An exposed stretch of β-strands poses a mixed chemical problem: its backbone amides and carbonyls need hydrogen-bond partners if they give up water, while its polar, aliphatic and aromatic side chains each need suitable neighbours. Here that surface belongs to coenzyme PQQ synthesis protein D from Streptomyces, and the binder is a nanobody. All structures and shifts in binding below are computed predictions, not laboratory observations.

Target sequence: MKLRNRKHLVVTDTDYGAVLLDTKSGQYWQLNPPGAVIVRTLLDGEGPDEAIRRVTDRFDVETERATTDVHALIEAMRSAGVVEK

Starting nanobody: DVQLVESGGGLVQPGGSLRLSCAASGFTISGYIMSWFRQAPGKEREFIGAIDWNGRFTYYADSEKGRFTISRDNSKNTLYLQMNSLRPEDTAVYYCAARRIRNGNYEVPPDYWGQGTLVTVSS

The two are predicted to dock like this:
Amino acid sequence: MKLRNRKHLVVTDTDYGAVLLDTKSGQYWQLNPPGAVIVRTLLDGEGPDEAIRRVTDRFDVETERATTDVHALIEAMRSAGVVEK
Amino acid sequence: DVQLVESGGGLVQPGGSLRLSCAASGFTISGYIMSWFRQAPGKEREFIGAIDWNGRFTYYADSEKGRFTISRDNSKNTLYLQMNSLRPEDTAVYYCAARRIRNGNYEVPPDYWGQGTLVTVSS
């Protein structure tokens, strides 16, 4: 699974998680700490299963909840045109 | 009565500098991510850059790095764009925009837009 226009995407850590910014369009995403892990995993070229594993490894989150959250975020990003089909 | 009002536009020679202001009324920008955009005649609106609510992080379009600087003064409820080394290609209407900070994982579209200020770079 790959992010569209990766060269224009910037992820910057913040005190509250991260920001994902498309520097060409100005599309701006607020991300909480698990969301930042999900997005950085996708930027690495990995898929939803690896994102779920990284979230459960780094946060006190059950796998079922992490699975739901990972897929919801990916679908929101796909709908917004950030994720390739 | 929420408004964003840009000012400081005008005619400037190539190589010159210009500082734009964006004054907010009806809300305080301290809770907002502020951005600059521009639109040249016949072209799509183009992102210039953004600055987070406390000024700690700034983000720029790659094409504008090194020439433009975004700043904010929350005590004056005002956003600024410093433009240096201006070129005819920078001729456009410049807009500011405000995005409210939200919890969770969301794409955050602008809630408010300014009316724009015209910058003309010509000999």

Numbering runs sequentially along each chain, without an antibody scheme. Each trial changes one binder residue in the parent sequence, meaning the best design so far, and is judged against it.

## Trial 1: Pro109Lys

Pro109Lys, in CDR3, is predicted to be helpful and is carried forward. Neither residue touches the target steadily. Elsewhere, binder Asp62 and Tyr106 gain hydrogen bonds to target Thr23 and Gln30 respectively, while binder Phe47 and Phe57 lose some packing. Removing proline's backbone constraint may let the loop settle differently.

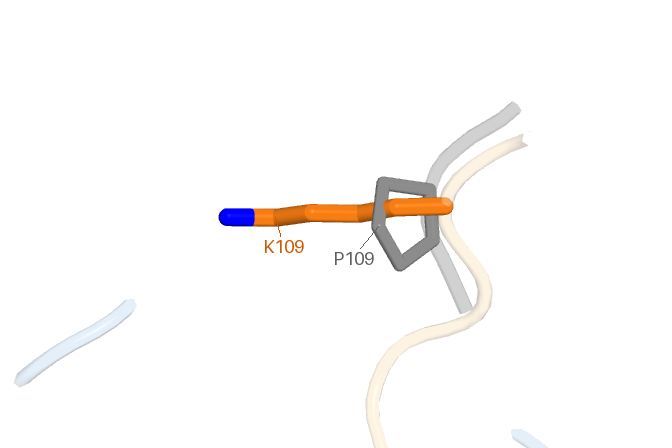
Pro109Lys, with the old side chain gray and the new one orange; target residues, blue in close-ups, are too distant to appear. Throughout, dashed lines are the polar contacts of just the one model drawn; only those that persist from model to model count as bonds in the text.

## Trial 2: Ile33His

With Ile33His, in CDR1, computed binding goes down sharply. Isoleucine packs against target Tyr28, whereas the variant cannot be placed reliably. A polar imidazole may be a poor substitute for that hydrophobic contact.

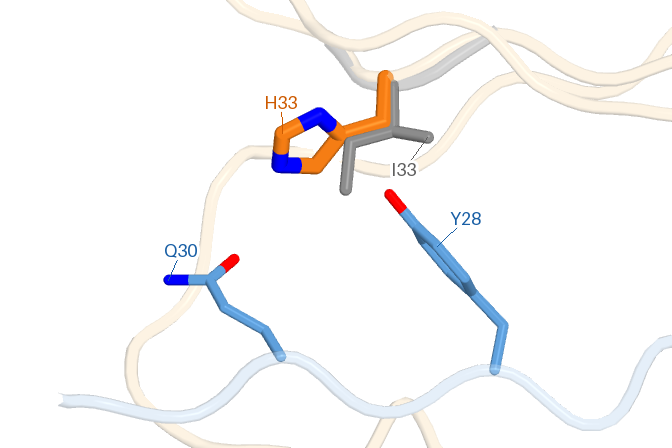
Ile33His overlaid on the parent's pose, with target Tyr28 and Gln30.

## Trial 3: Phe57Pro

Phe57Pro, in CDR2, is predicted to be very harmful. Phenylalanine rests against target Thr14, and no dependable complex emerges with proline. Losing both the aromatic ring and the backbone NH could disturb packing and loop shape.

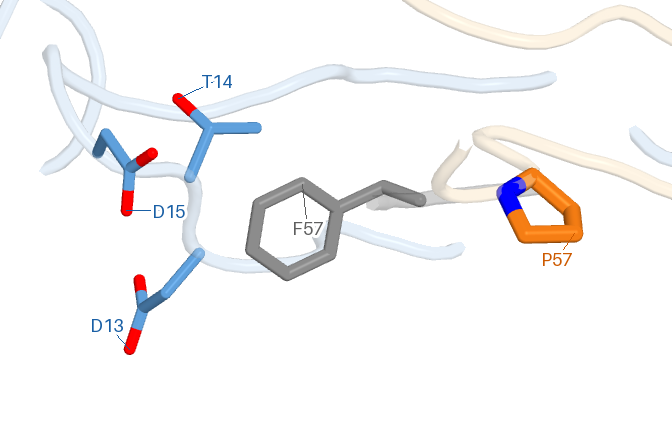
Phe57Pro overlaid on the parent's pose, with target Asp13, Thr14 and Asp15.

## Trial 4: Arg99Val

Arg99Val, in CDR3, sends computed binding down. In this background neither side chain has a lasting target contact. Binder Tyr106 loses a hydrogen bond to target Gln30, suggesting an indirect effect through the loop.

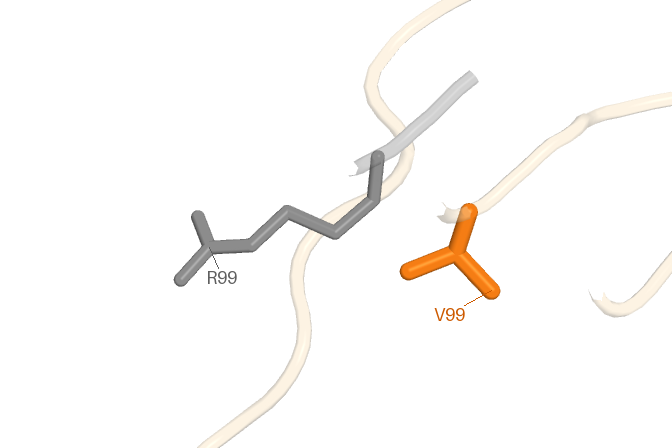
Arg99Val, with no target residue near enough to draw.

## Trial 5: Tyr106Ser

Tyr106Ser, in CDR3, is predicted to be helpful and joins the parent sequence. Serine keeps the backbone pairing with target Gln30 but gives up tyrosine's other contacts there. Binder Phe47 and Phe57 recover their earlier packing, while binder Asp62 leaves target Thr23. The smaller residue may let the whole interface seat better.

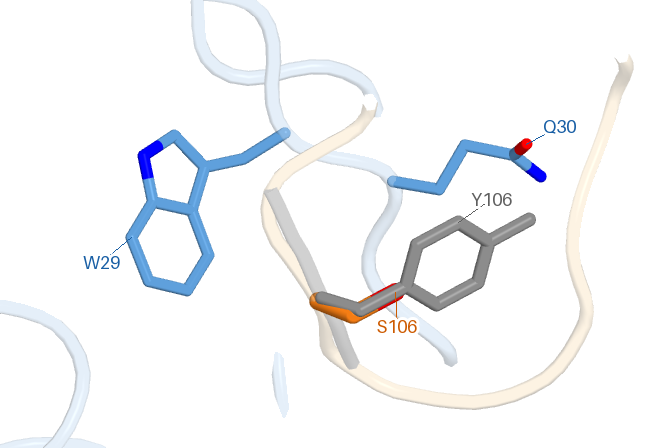
Tyr106Ser beside target Trp29 and Gln30.

## Trial 6: Arg99Val

Arg99Val, repeated on the new parent sequence, is predicted to be harmless but brings no gain, so arginine stays. Here arginine hydrogen-bonds to the backbone of target Gly26 and lies against target Tyr28; valine keeps only the packing. The salt bridge from binder Arg56 to target Asp15 also goes, but new contacts from binder Ile33 and Tyr59 may compensate. A change's effect can depend on its background.

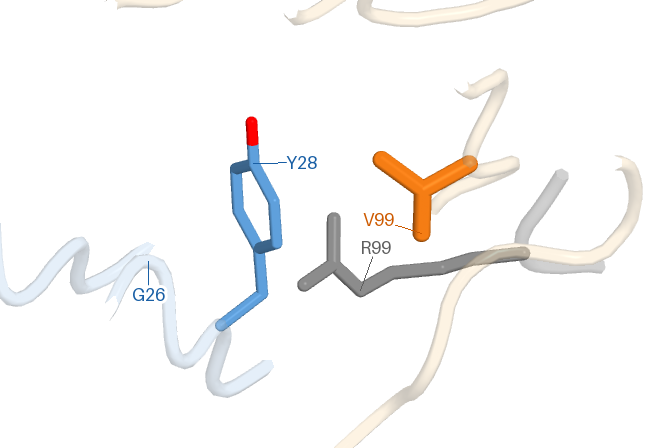
Arg99Val beside target Gly26 and Tyr28.

## Trial 7: Phe57Leu

After Phe57Leu, computed binding goes down. Both side chains pack against target Thr12, so the contacts do not explain the difference.

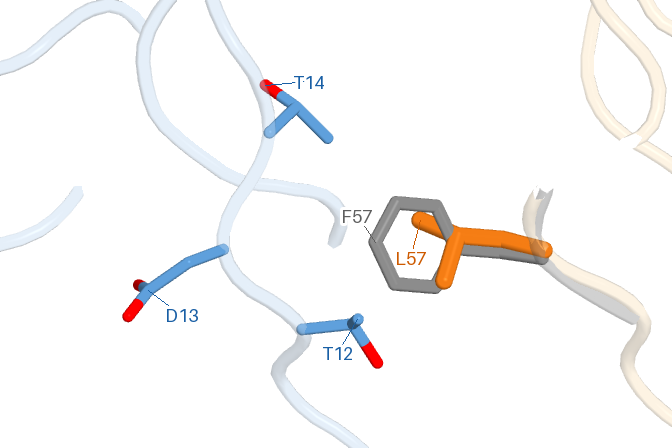
Phe57Leu with target Thr12, Asp13 and Thr14.

## Trial 8: Gly104Asn

With Gly104Asn, in CDR3, computed binding goes up, and the change is kept. Glycine only grazes the target, whereas asparagine packs against target Asn32. Backbone hydrogen bonds form from binder Phe47 to target Lys24 and from binder Asn105 to target Gln30, which loses its bond to binder Arg102. An amide plausibly suits this polar spot.

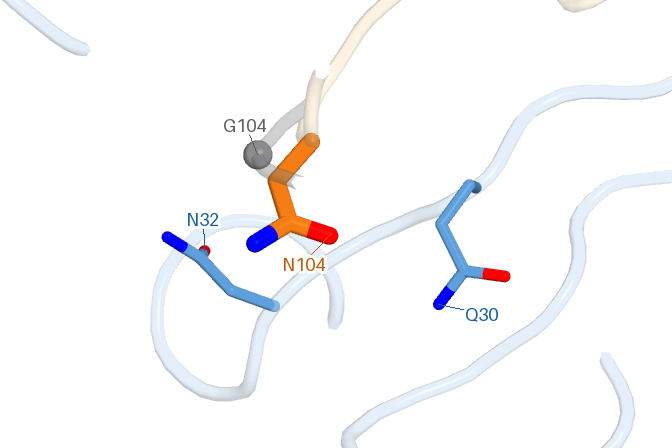
Gly104Asn with target Gln30 and Asn32.

## Trial 9: Ser106Tyr

Ser106Tyr restores the starting residue and is predicted to be very harmful. Tyrosine reaches Leu73 on a target helix, but serine's backbone pairing with target Gln30 is lost. Tyrosine allowed that pairing earlier, so the loop carrying Asn104 may have less room for it.

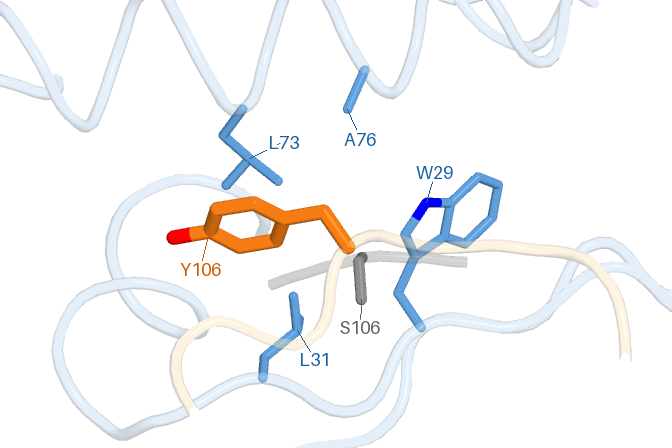
Ser106Tyr among target Trp29, Leu31, Leu73 and Ala76.

## Trial 10: Arg99Tyr

Arg99Tyr drives computed binding far down. The new ring still meets target Tyr28, but the hydrogen bond to the target's Gly26 backbone disappears. A rigid phenol probably cannot place a donor where flexible arginine does.

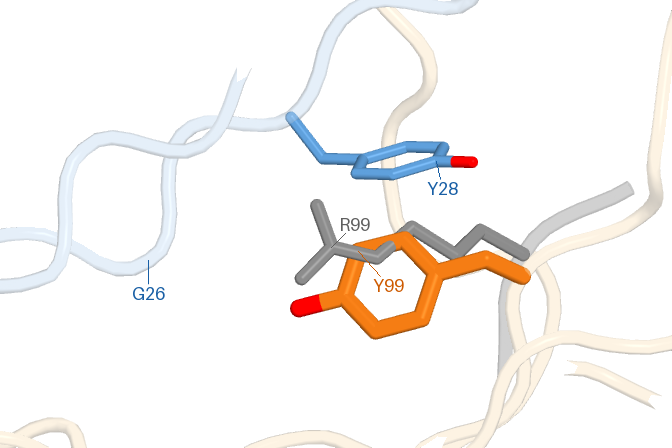
Arg99Tyr near target Gly26 and Tyr28.

## Trial 11: Val108Gln

The CDR3 change Val108Gln is predicted to be harmful. Backbone pairing and packing with target Tyr28 both persist, leaving no explanation in the contacts. Valine's preference for an extended backbone may matter.

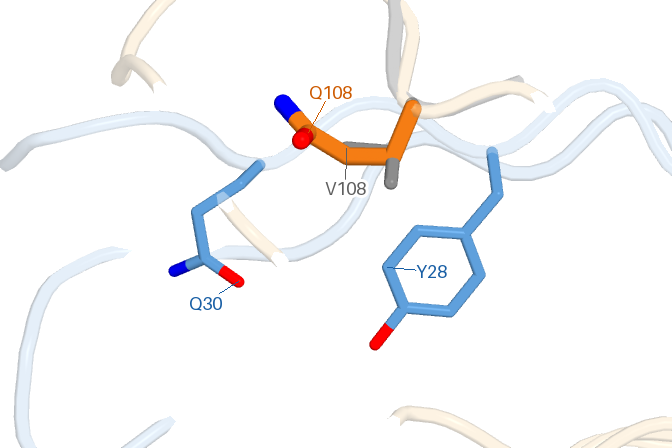
Val108Gln alongside target Tyr28 and Gln30.

## Trial 12: Ile33Ala

Following Ile33Ala, computed binding goes down steeply. Alanine still touches target Tyr28, but binder Tyr59 no longer does. A methyl group probably covers the ring less well than isoleucine's branched chain.

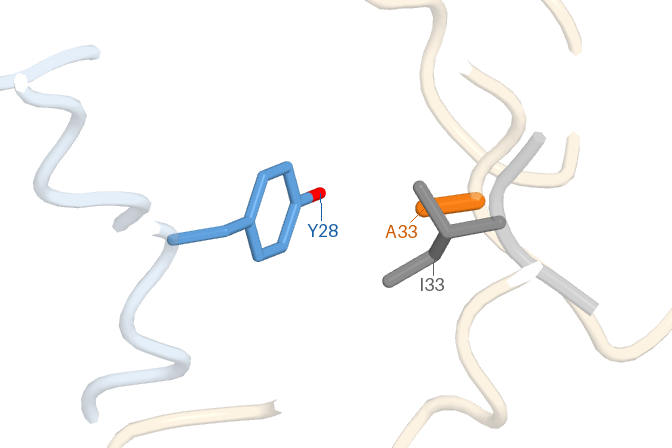
Ile33Ala next to target Tyr28.

## Trial 13: Ser106Gly

Ser106Gly is predicted to be strongly harmful. Its backbone bond to target Gln30 survives, but binder Ile101 and Asn105 lose their contacts with that residue, and binder Asn104 leaves target Asn32. Glycine's flexibility may loosen the surrounding loop.

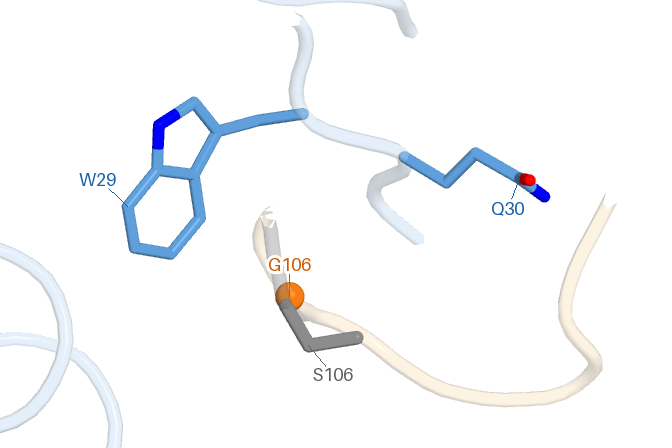
Ser106Gly with target Trp29 and Gln30.

## Trial 14: Glu107Arg

Glu107Arg reverses a charge in CDR3, and computed binding goes down a long way. Packing against target Gln27 and Trp29 remains, but the hydrogen bond to Gln27 is gone, and binder Phe47 loses contacts too. Glutamate can accept a hydrogen bond from an amide, while arginine's side chain only donates, which may explain the cost.

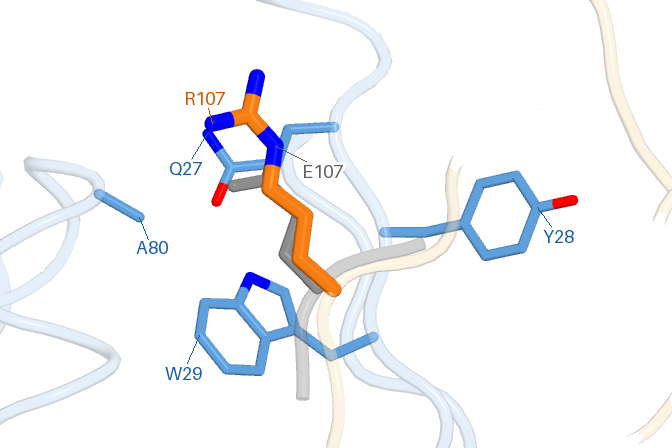
Glu107Arg with target Gln27, Tyr28, Trp29 and Ala80.

## Trial 15: Tyr59Ile

In CDR2, Tyr59Ile is predicted to be very harmful. Tyrosine spans target Thr12, Val19, Leu21 and Tyr28; isoleucine retains all but Tyr28. This largely nonpolar patch seems to need reach as well as hydrophobicity.

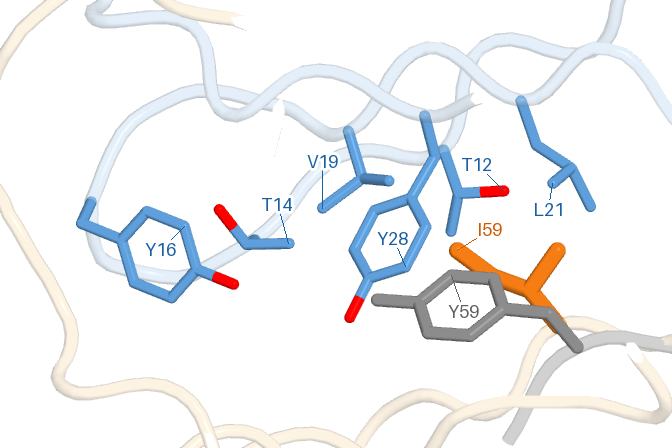
Tyr59Ile with target residues including Thr12, Val19, Leu21 and Tyr28.

## Trial 16: Ser106Met

With Ser106Met, computed binding goes far down. Serine pairs its backbone with target Gln30, but the variant's placement is too uncertain to assign contacts. As with tyrosine, excess bulk is a possible cause.

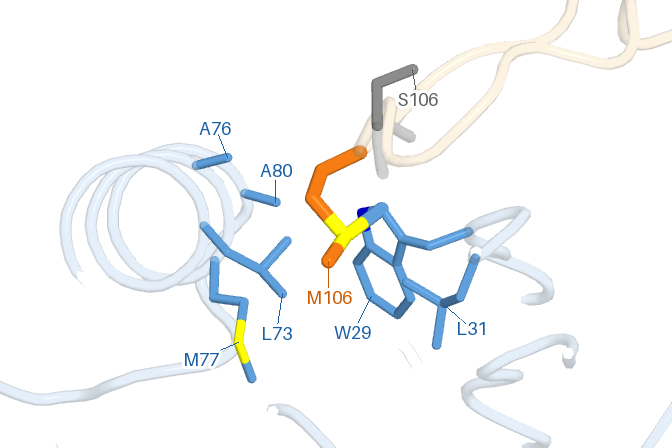
Ser106Met with target residues including Trp29, Leu31, Leu73 and Met77.

## Trial 17: Arg99Lys

Arg99Lys is predicted to be highly harmful. Lysine keeps the positive charge, yet loses the bond to target Gly26 and only brushes target Tyr28. Charge alone apparently cannot replace arginine's broad, flat guanidinium group.

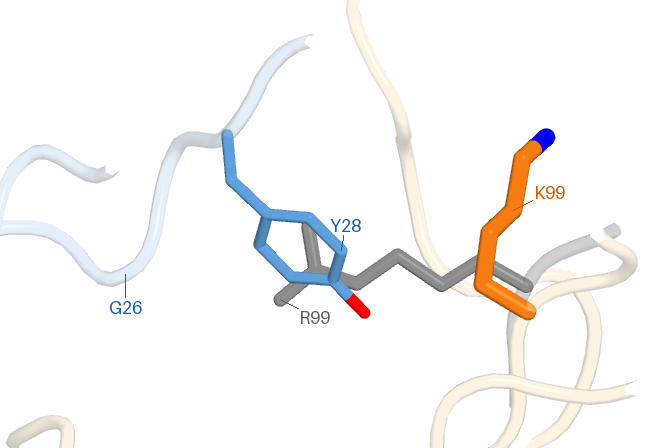
Arg99Lys by target Gly26 and Tyr28.

## Trial 18: Arg99Asn

Arg99Asn takes computed binding down sharply. Asparagine packs against target Tyr28 but misses the target's Gly26 backbone, perhaps because it is too short. Valine loses that bond without cost in trial 6, so its value probably depends on the surrounding loop.

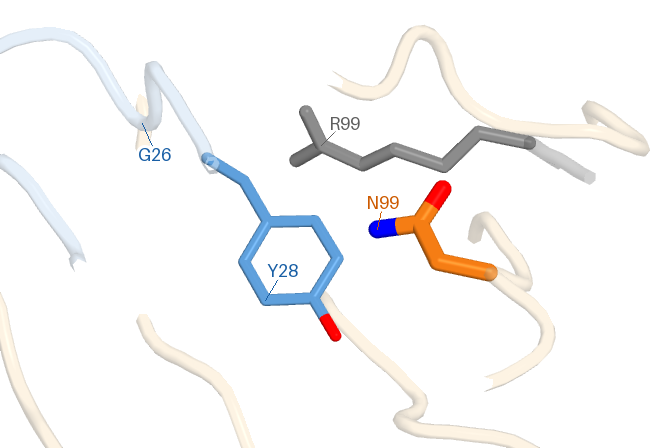
Arg99Asn with target Gly26 and Tyr28.

## Trial 19: Ile33Phe

Ile33Phe is predicted to be very harmful. Contact with target Tyr28 remains, but binder Tyr59 leaves target Val19, and binder Phe57 shifts from target Thr14 to Thr12. The larger ring may displace its neighbours.

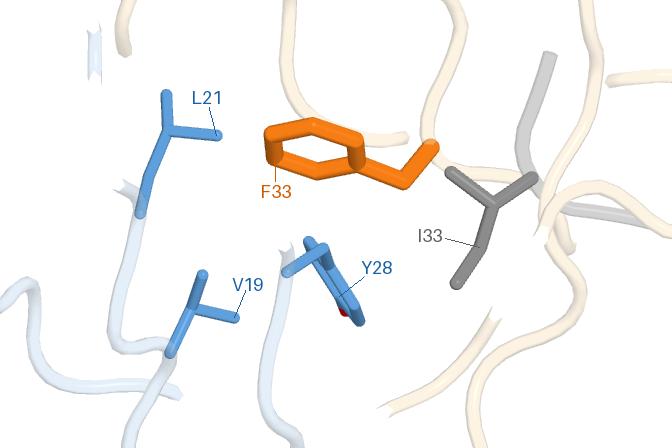
Ile33Phe among target Val19, Leu21 and Tyr28.

## The resulting design

The best design is Pro109Lys+Tyr106Ser+Gly104Asn, with a confidently modelled interface and computed binding far above that of the start.

Final sequence: DVQLVESGGGLVQPGGSLRLSCAASGFTISGYIMSWFRQAPGKEREFIGAIDWNGRFTYYADSEKGRFTISRDNSKNTLYLQMNSLRPEDTAVYYCAARRIRNNNSEVKPDYWGQGTLVTVSS

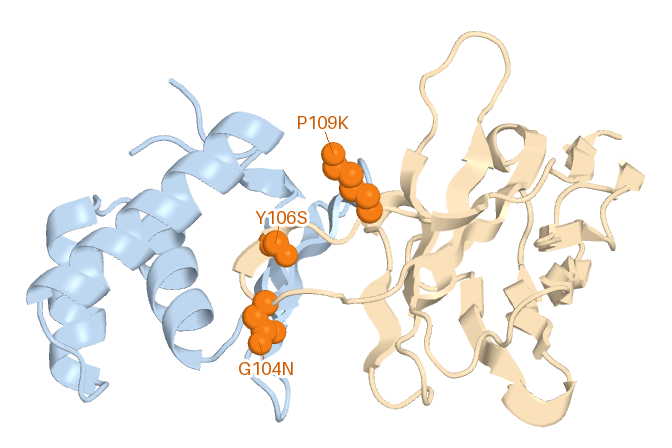
The final complex, with the target pale blue, the binder pale orange and the side chains that differ from the start as orange spheres.

The predictions favor a CDR3 that pairs with the target's strand, joining the backbones of binder Asn105 and Ser106 to target Gln30, and that of binder Val108 to target Tyr28. Along this loop they prefer asparagine to glycine at 104, small serine at 106, a hydrogen-bond-accepting glutamate at 107, valine to glutamine at 108, and lysine to proline at 109.

Around target Tyr28, they favor a medium-sized hydrophobic isoleucine at binder position 33, a far-reaching tyrosine at 59, and an arginine at 99 that also bonds to the target backbone. Phenylalanine is preferred at binder position 57. Binder Phe47, Trp53 and Arg56 add packing and a salt bridge, though no trial tests them.

In the predictions, the changes to avoid are bulk or glycine at 106, charge reversal at 107, smaller or aromatic residues at 33, loss of the ring at 57 or 59, and tyrosine, lysine or asparagine at 99.